# Side-chain swaps in a nanobody against a DUF4404 family protein

Target, a DUF4404 family protein from a Betaproteobacteria bacterium (possibly one domain of it): MSEPQNSASTGSERKVDLREVERLVTAIEDDLAKVRSGSADVQALRDEVDSLKQLLDSGATTHEPVHDRLRSLHGLLDTLVDDAIQGARYVAEIGRMLGM

Starting nanobody: QVQLVESGGGLVQAGGSLRLSCAASGFTSPPLLMRWYRQAPGKEREWVAAISAISGRTYYADSVKGRFTISRDNAKNTVYLQMNSLKPEDTAVYYCNVIAYDGGGHGVQYWGQGTQVTVSA

Predicted starting complex, target first:
């Protein structure tokens, strides 16, 4: 699990490190638990993080569904400006994972 | 170019129903989140309902819960707001809002021009 793909920087089918995704999901989930509820934007972010967590917990062995969900989460975080959850940091981390 | 066109607004008596539509076109990637907002004269724009294009989950403001239903038609790239049991306080311009990528890797909100809903006593 410590052997990332060295030559993947030019490909459109980049594989993500699922352990990094799990840590990211946990960090975002923890931050979202600290935000007071009432905003549809916060609730949508919580649901997307939960959906990604459920995908990871299901034992999926393919990277494509995880990649698609990370891209969606990136777009939502990038759009929904709320620094209470350190959104800019997460956008940067996900962008790096996706080769953006 | 991205366009959002709302339709279905009009004048209706209290207790009546209307169905709003928002036709979306010109997106370079699928929408992520689709929402309805409204703005009454002299008031701030307020969120009404949302549907995730990813999960299909729906969300509603407390003031409309049980009366309004948001839905979408993936084949037509259209989002709907079914408004039942309308009240005079629902009178507002209703706006469609879509979160999607802009083609350059940035999440962006797009807004329609709005459709007027007037509920008479």
């Amino acid at each position: 699990m410590s052997e990332p793909q060295n030559s993947a920087s030019t490909g459109s089918e980049r594989k993500v490190d699922l352990r990094e995704v799990e840590r990211l999901v946990t960090a975002i989930e923890d931050d979202l638990a600290k935000v007071r509820s009432g905003s549809a934007d916060v609730q949508a972010l919580r649901d997307e993080v939960d959906s990604l967590k459920q995908l990871l917990d299901s034992g999926a062995t393919t990277h494509e569904p995880v990649h698609d969900r990370l891209r969606s989460l990136h777009g939502l975080l990038d759009t929904l400006v709320d620094d209470a959850i350190q959104g800019a940091r997460y956008v940067a981390e996900i962008g790096r994972m996706l080769g953006m | 170019q991205v366009q959002l066109v709302e339709s279905g607004g009009g004048l209706v008596q209290a207790g009546g129903s209307l169905r709003l539509s928002c036709a979306a076109s010109g997106f370079t990637s699928p929408p992520l989140l689709m929402r309805w907002y409204r703005q009454a004269p002299g008031k701030e724009r307020e969120w009404v309902a949302a549907i995730s294009a990813i999960s299909g989950r729906t969300y509603y403001a407390d003031s409309v819960k049980g009366r309004f239903t948001i839905s979408r038609d993936n084949a037509k790239n259209t989002v709907y707001l079914q408004m039942n049991s309308l009240k005079p306080e629902d009178t507002a311009v209703y706006y469609c809002n879509v979160i999607a990528y802009d083609g350059g890797g940035h999440g962006v909100q797009y807004w329609g021009q709005g459709t007027q809903v007037t509920v008479s006593a």

The site is a helical surface. One part, around target D41, A44 and D47, is largely acidic and faces the nanobody's CDR2 and R35 of CDR1. The other runs from target R69 to L80 and mainly meets CDR1 and CDR3. Numbering is sequential along each chain, with no antibody scheme applied.

All structures here are modeled, and every effect on binding is a prediction drawn from them, not a measurement. Each trial swaps nanobody residues in the template, the best design so far.

## Trial 1: Y59W and Y101L

Y59 in CDR2 lies against target Q43, A44 and D47, hydrogen bonding to D47. Y101 in CDR3 rests on target R71 and G75, and hydrogen bonds to their backbone and to H74. What these swaps do to predicted binding is strengthen it greatly.

W59 covers the same residues but bonds to target Q43, while nanobody S55 picks up D47. L101 keeps only the R71 contact, and nanobody I54 and R57 lose some packing. The broader indole may cover the helix better, but neither swap can be credited alone. Both enter the template.

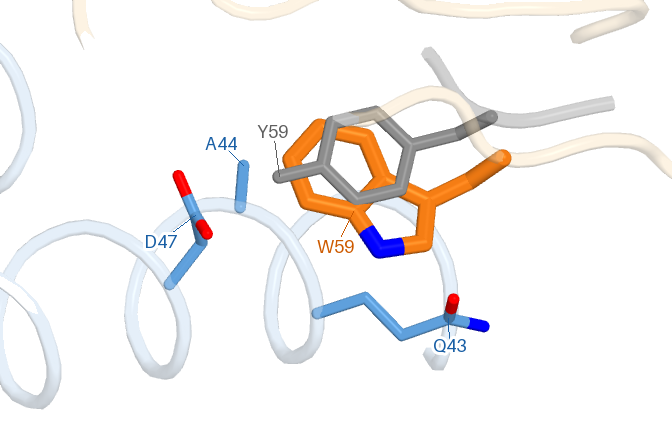
Y59W beside target Q43, A44 and D47, with the old side chain gray, the new one orange and target residues blue. These views use one predicted model apiece and draw its polar contacts as dashes; only those that persist from model to model count as bonds in the text.

## Trial 2: L33F and I54Y

L33 in CDR1 sits against target A44 and L76, and I54 in CDR2 against target R69. Should both swaps be made, recognition of the target is expected to deteriorate sharply.

F33 additionally reaches target D47, and Y54 reaches S51. However, nanobody L32 loses target G75, and W59 loses A44. One of the new rings may be crowding its neighbors off the surface. The template stands.

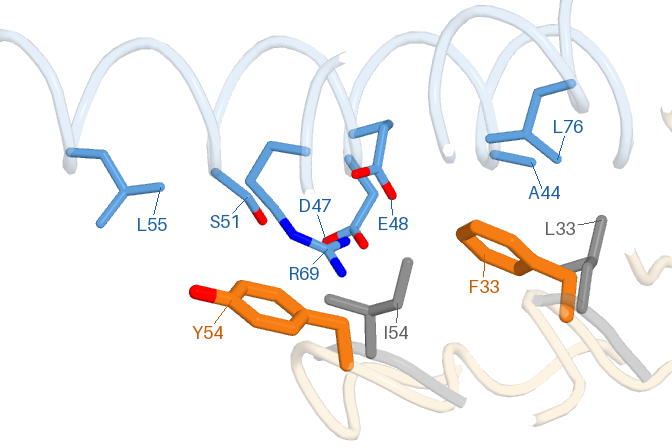
L33F and I54Y with target A44, D47, S51, R69 and L76.

## Trial 3: I54Y

This time I54, which touches target R69, is swapped alone. By the model's reckoning, the I54Y variant is a stronger binder than the template.

Y54 spans target S51 and R69 with no contacts lost elsewhere. A flat ring with a polar tip plausibly suits this serine and arginine surface. The result also points to F33 as the problem in trial 2. Y54 joins the template.

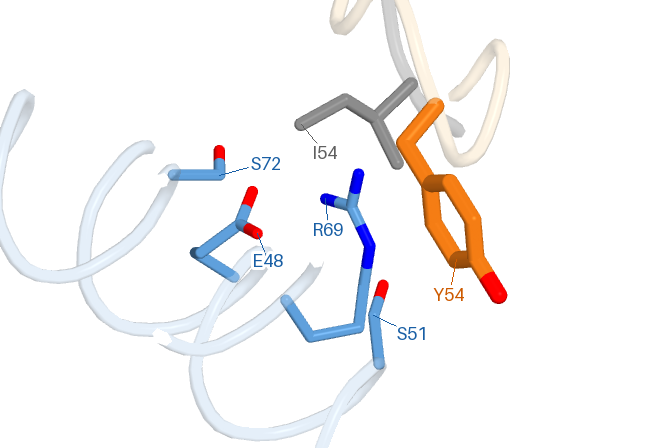
I54Y among target E48, S51, R69 and S72.

## Trial 4: Y54I and H106Y

Y54 lies on target S51 and R69, while H106 in CDR3 only grazes target H74 and D78. This pair on the target: probable severe impairment.

I54 merely brushes target E48, R69 and S72. Y106 settles against target H74 and M100, and W59 regains a bond to Q43, but nanobody I99 loses target L76. Undoing the previous gain likely explains part of the drop, and Y106's share is unresolved. Neither swap is kept.

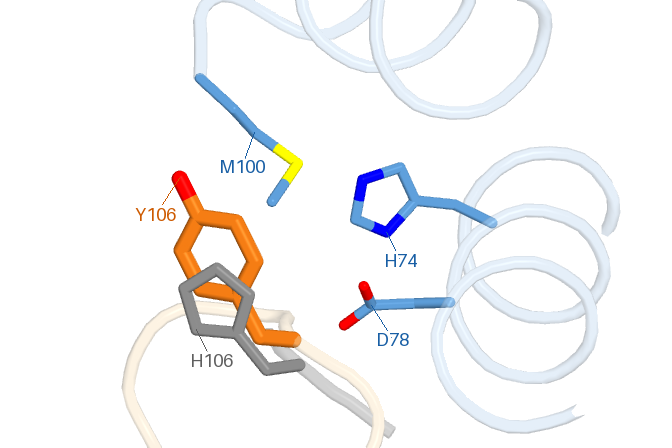
H106Y near target H74, D78 and M100.

## Trial 5: G107F

G107 in CDR3 hydrogen bonds to target T79 through its backbone. What G107F does to modeled binding is weaken it drastically.

The variant cannot be placed on the target with confidence. Glycine lets a backbone approach closely and take unusual angles, and a side chain may prevent either. G107 stays.

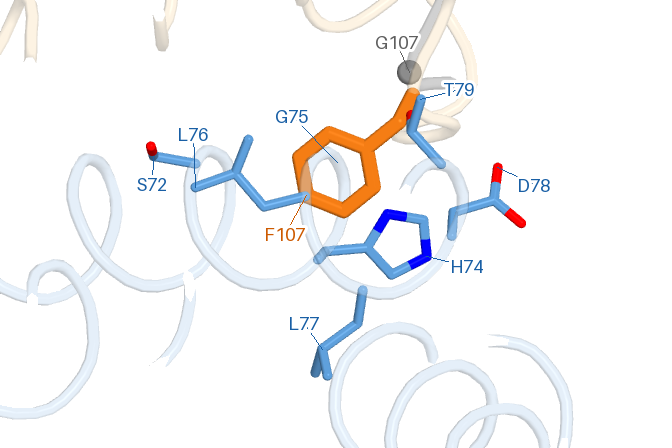
G107F laid onto the template's pose, by target G75, L76, D78 and T79.

## Trial 6: S55E and R57K

In CDR2, S55 hydrogen bonds to target D47, and R57 lies against D47 and forms salt bridges with it and D50. With both swaps made, predicted recognition deteriorates badly.

E55 bonds to target S51 instead. K57 still touches D47 but makes neither bridge, and nanobody S52 loses its own D47 bond. Lysine probably cannot span two carboxylates as arginine does, and glutamate adds negative charge to an acidic patch. The two effects are not separated, and the template is unchanged.

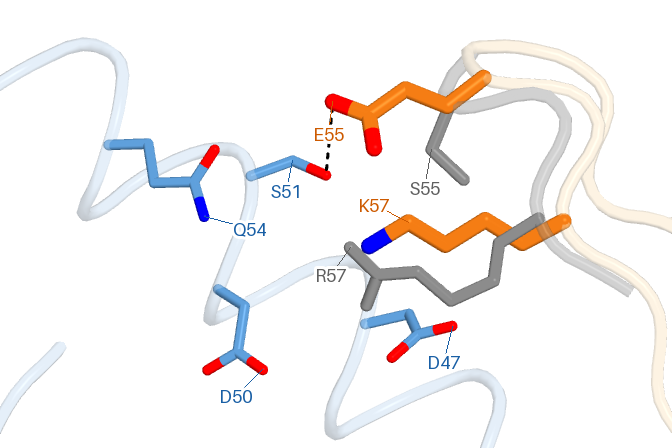
S55E and R57K facing target D47, D50, S51 and Q54.

## Trial 7: L32G

L32 in CDR1 rests on target S72 and L76. The model rates the L32G variant a far weaker binder than the template.

No reliable binding position emerges. Glycine removes the nonpolar cover over target L76 and may also loosen CDR1. Leucine is retained.

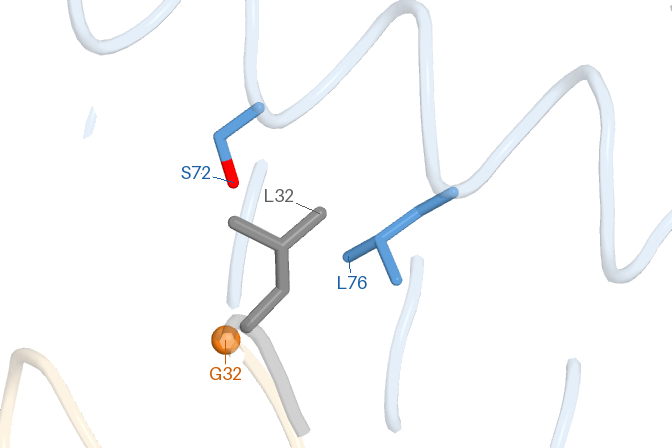
L32G superimposed on the template's pose, next to target S72 and L76.

## Trial 8: S52E and S55G

Both CDR2 serines hydrogen bond to target D47. S52E with S55G on the target: probable heavy impairment.

The modeled complex becomes too uncertain to read. Both hydroxyls are gone and a carboxylate arrives near target D47 and E48, so lost bonds, repulsion or both could be responsible. The serines remain.

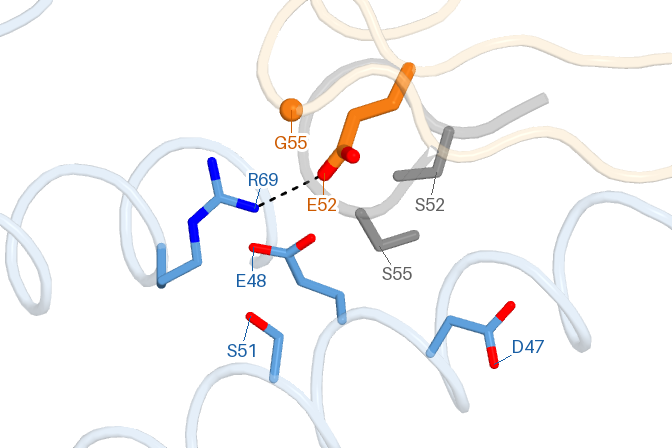
S52E and S55G with target D47, E48, S51 and R69.

## Trial 9: G107D

This swap puts an acid at G107, whose backbone bonds to target T79. What it does to computed binding is weaken it severely.

There is no dependable placement. Nearby target D78 might repel aspartate, but neutral phenylalanine fared similarly, so losing glycine is the simpler explanation. The swap is dropped.

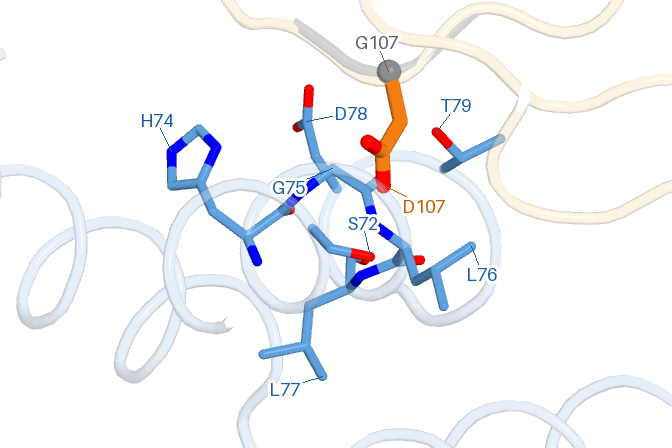
G107D laid onto the template's pose, near target H74, G75, D78 and T79.

## Trial 10: H106E

H106 makes only glancing contact with target H74 and D78. Should H106E be made, recognition is predicted to continue about unaltered.

E106 sits close to the like charge of target D78 at no evident cost. This position may be exposed enough for water to screen the charges. The template keeps H106.

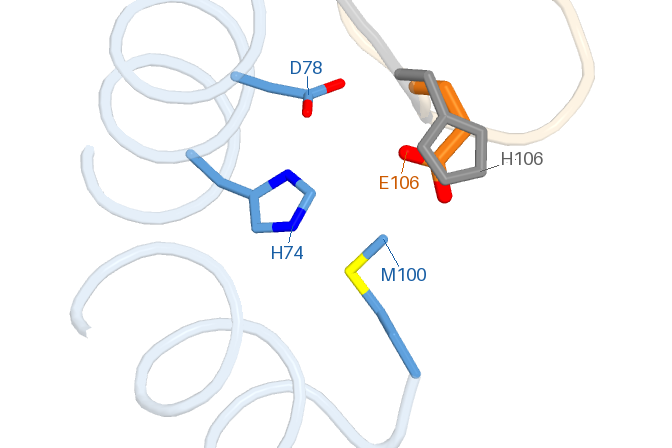
H106E alongside target H74, D78 and M100.

## Trial 11: S52N and H106K

S52 bonds to target D47, and H106 skims target H74 and D78. By the model's reckoning, this variant is about as good a binder as the template.

N52 lies against target D47 and hydrogen bonds to both it and E48, so an amide appears able to fill the serine's role. K106 hardly reaches D78. Neither charge at 106 seems to matter much, although offsetting effects are possible here. Neither swap is adopted.

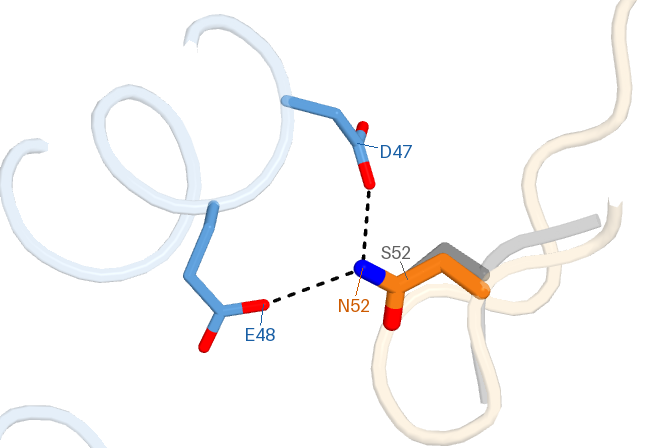
S52N beside target D47 and E48.

## Trial 12: L101Q and G105R

In CDR3, L101 leans on target R71, and G105 just brushes target H74 and M100. The pair on the target: probable major impairment.

The model finds no convincing way to dock it. Glutamine makes a nonpolar contact polar, while arginine adds bulk and charge to a glycine-rich loop. Either could be the cause, and the template holds.

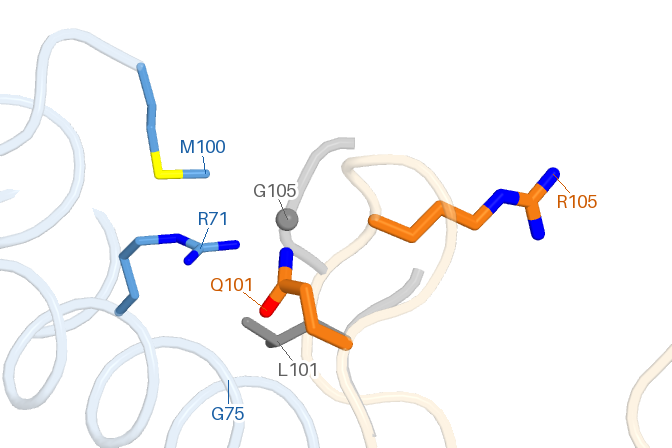
L101Q and G105R overlaid on the template's pose, with target R71, G75 and M100.

## Trial 13: Y54W and L101S

Y54 covers target S51 and R69, and L101 contacts target R71. What these swaps do to predicted binding is weaken it greatly.

The variant has no trustworthy bound arrangement. Serine is probably too short to replace leucine's packing, and tryptophan may fit poorly at 54, but neither is tested alone. Both are discarded.

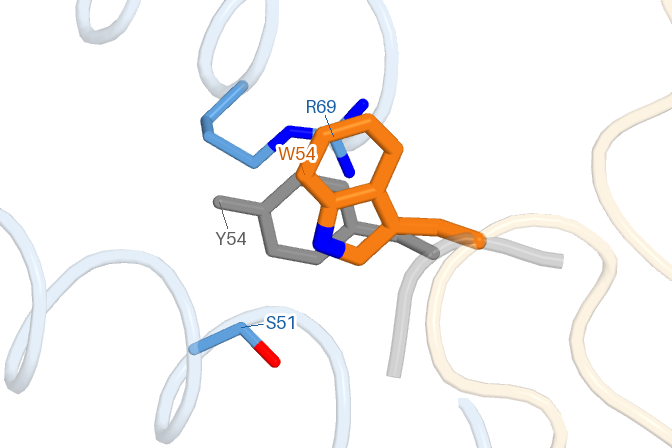
Y54W next to target S51 and R69.

## Trial 14: L101E

L101, which lies on target R71, is swapped alone for an acid. Should this be done, recognition is expected to deteriorate steeply.

A salt bridge with R71 is conceivable, yet no credible complex forms in the model. Together with the glutamine and serine variants, this suggests that position 101 needs a sizable nonpolar surface, as leucine and the original tyrosine both provide. L101 stays.

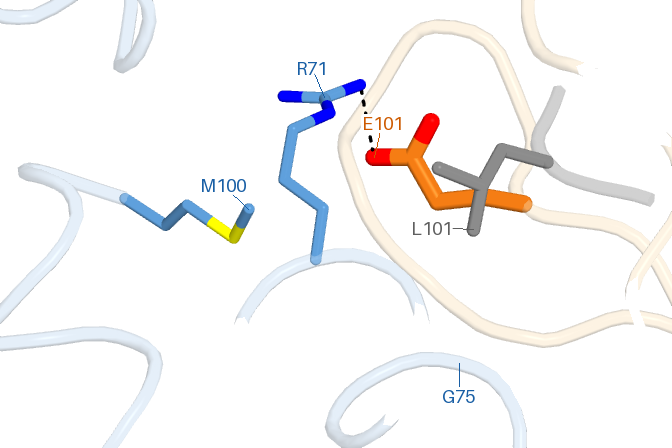
L101E with target R71, G75 and M100.

## Trial 15: S52T and W59Y

S52 bonds to target D47, and W59 lies across target Q43, A44 and D47. The model judges this variant a weaker binder than the template.

T52 touches target A44 and E48 and bonds to E48 instead. Y59 contacts target A40, Q43 and A44 and bonds to D47. Nanobody Y54 and S55 gain backbone hydrogen bonds with E48, but Y54 leaves S51, and S55 now touches D47 without bonding to it. CDR2 seems to settle into a less favorable fit despite the new bonds, with neither swap singled out. The template is retained.

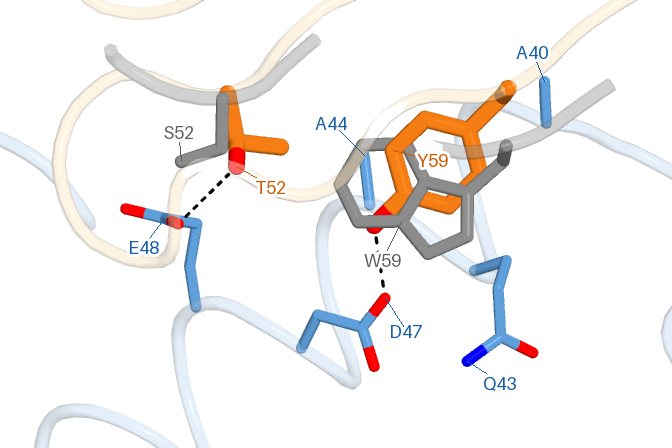
S52T and W59Y among target A40, Q43, A44, D47 and E48.

## Trial 16: G107Y

Tyrosine replaces G107, the backbone partner of target T79. G107Y on the target: probable severe impairment.

As with phenylalanine, the binding position is unresolved. The added hydroxyl apparently does nothing to offset the loss of glycine. The swap is set aside.

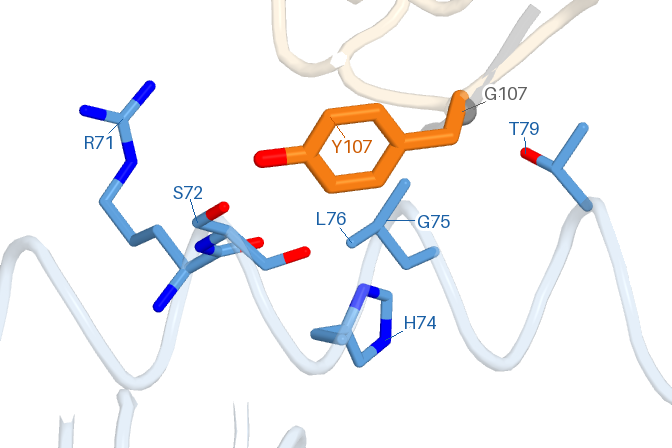
G107Y placed on the template's pose, by target R71, H74, G75 and T79.

## Trial 17: G107A

Alanine adds just a methyl group where G107 meets target T79. What G107A does to modeled binding is weaken it drastically.

Even this variant cannot be docked reliably. With small, acidic and aromatic replacements all faring alike, the position probably needs glycine's backbone freedom or has no room for any side chain. Glycine is kept.

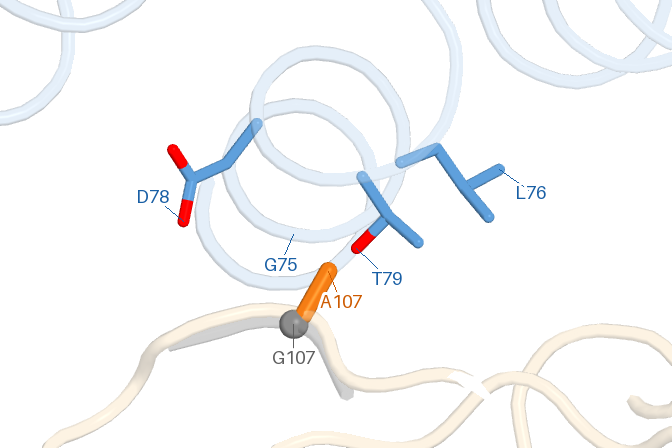
G107A laid onto the template's pose, near target G75, L76, D78 and T79.

## Trial 18: I99L

I99 in CDR3 nestles against target L76, T79 and L80. Should I99L be made, predicted recognition deteriorates sharply.

The model offers no firm placement. Leucine matches isoleucine in size and is similarly nonpolar, so shape is the likely issue. Branching next to the backbone may fit this patch or help brace CDR3. I99 remains.

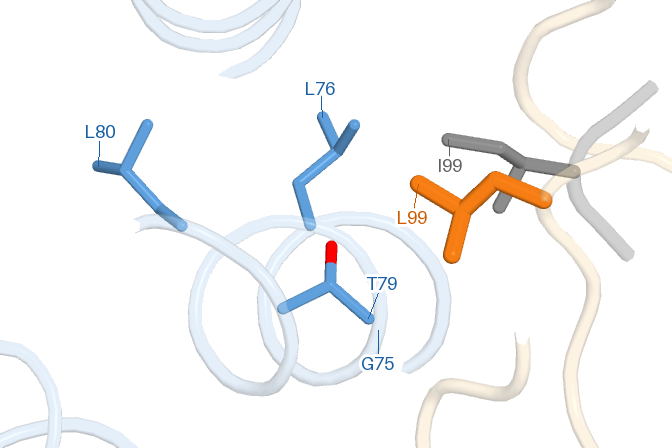
I99L with target G75, L76, T79 and L80.

## Trial 19: L32G and R57N

L32 touches target S72 and L76, and R57 bridges target D47 and D50. By the model's reckoning, this variant is a much weaker binder than the template.

Its position on the target is uncertain. Asparagine cannot form salt bridges, but L32G alone already gave this outcome, so little is learned about R57N. Neither is carried forward.

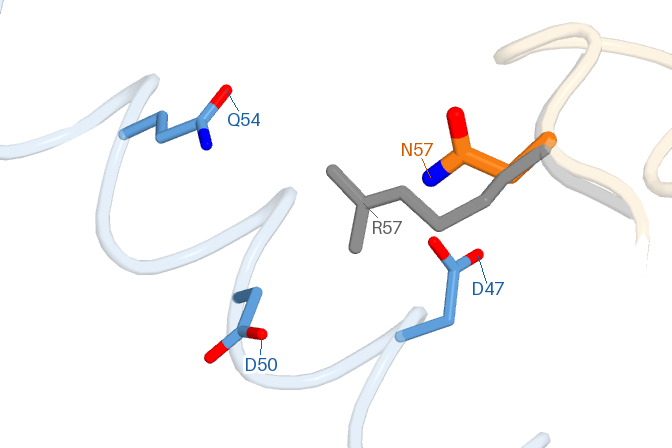
R57N overlaid on the template's pose, facing target D47, D50 and Q54.

## The resulting design

The best design overall comes from trial 3 and carries I54Y, Y59W and Y101L: QVQLVESGGGLVQAGGSLRLSCAASGFTSPPLLMRWYRQAPGKEREWVAAISAYSGRTWYADSVKGRFTISRDNAKNTVYLQMNSLKPEDTAVYYCNVIALDGGGHGVQYWGQGTQVTVSA

It is predicted to bind far better than the starting nanobody, with moderate confidence in the modeled interface.

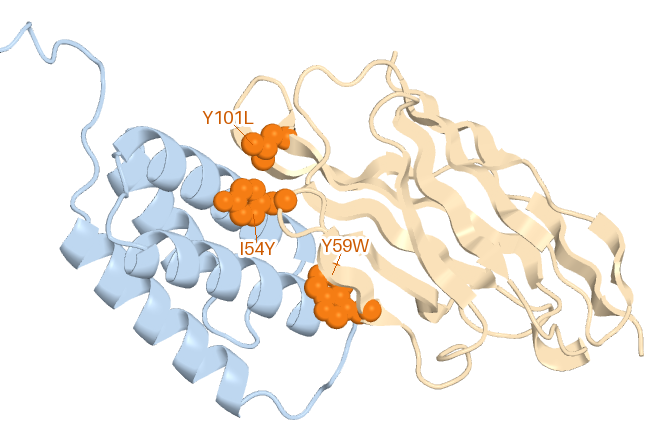
The whole complex, with the target pale blue, the nanobody pale orange and side chains that differ from the start as orange spheres.

## What this target wants

On the acidic helix, the predictions favor hydrogen bond donors and positive charge. Nanobody S52 and S55 bond to target D47, R57 bridges D47 and D50, and R35 pairs with D41. Asparagine appears acceptable at 52. Aromatic rings flank this network: Y54 on target S51 and R69, the only gain traced to a single swap, and W59 on Q43, A44 and D47. Framework W47, never varied, rests on target A40.

Around target L76, they favor closely fitted aliphatic side chains: leucine at nanobody 32 and 33 and isoleucine at 99. Position 101 does best with leucine against target R71. Glycine at 107 preserves the backbone bond to target T79, which nanobody Q109 also touches. Position 106 seems to accept either charge without benefit.

The predictions argue against any side chain at 107, glycine at 32, phenylalanine at 33, leucine at 99 and glutamate at 101. Less certainly, because they come from paired swaps, they also disfavor acids at 52 or 55, lysine at 57, and glutamine or serine at 101. Extra contacts alone are a poor guide here, since several variants gain them while disturbing the existing fit and are predicted to bind worse.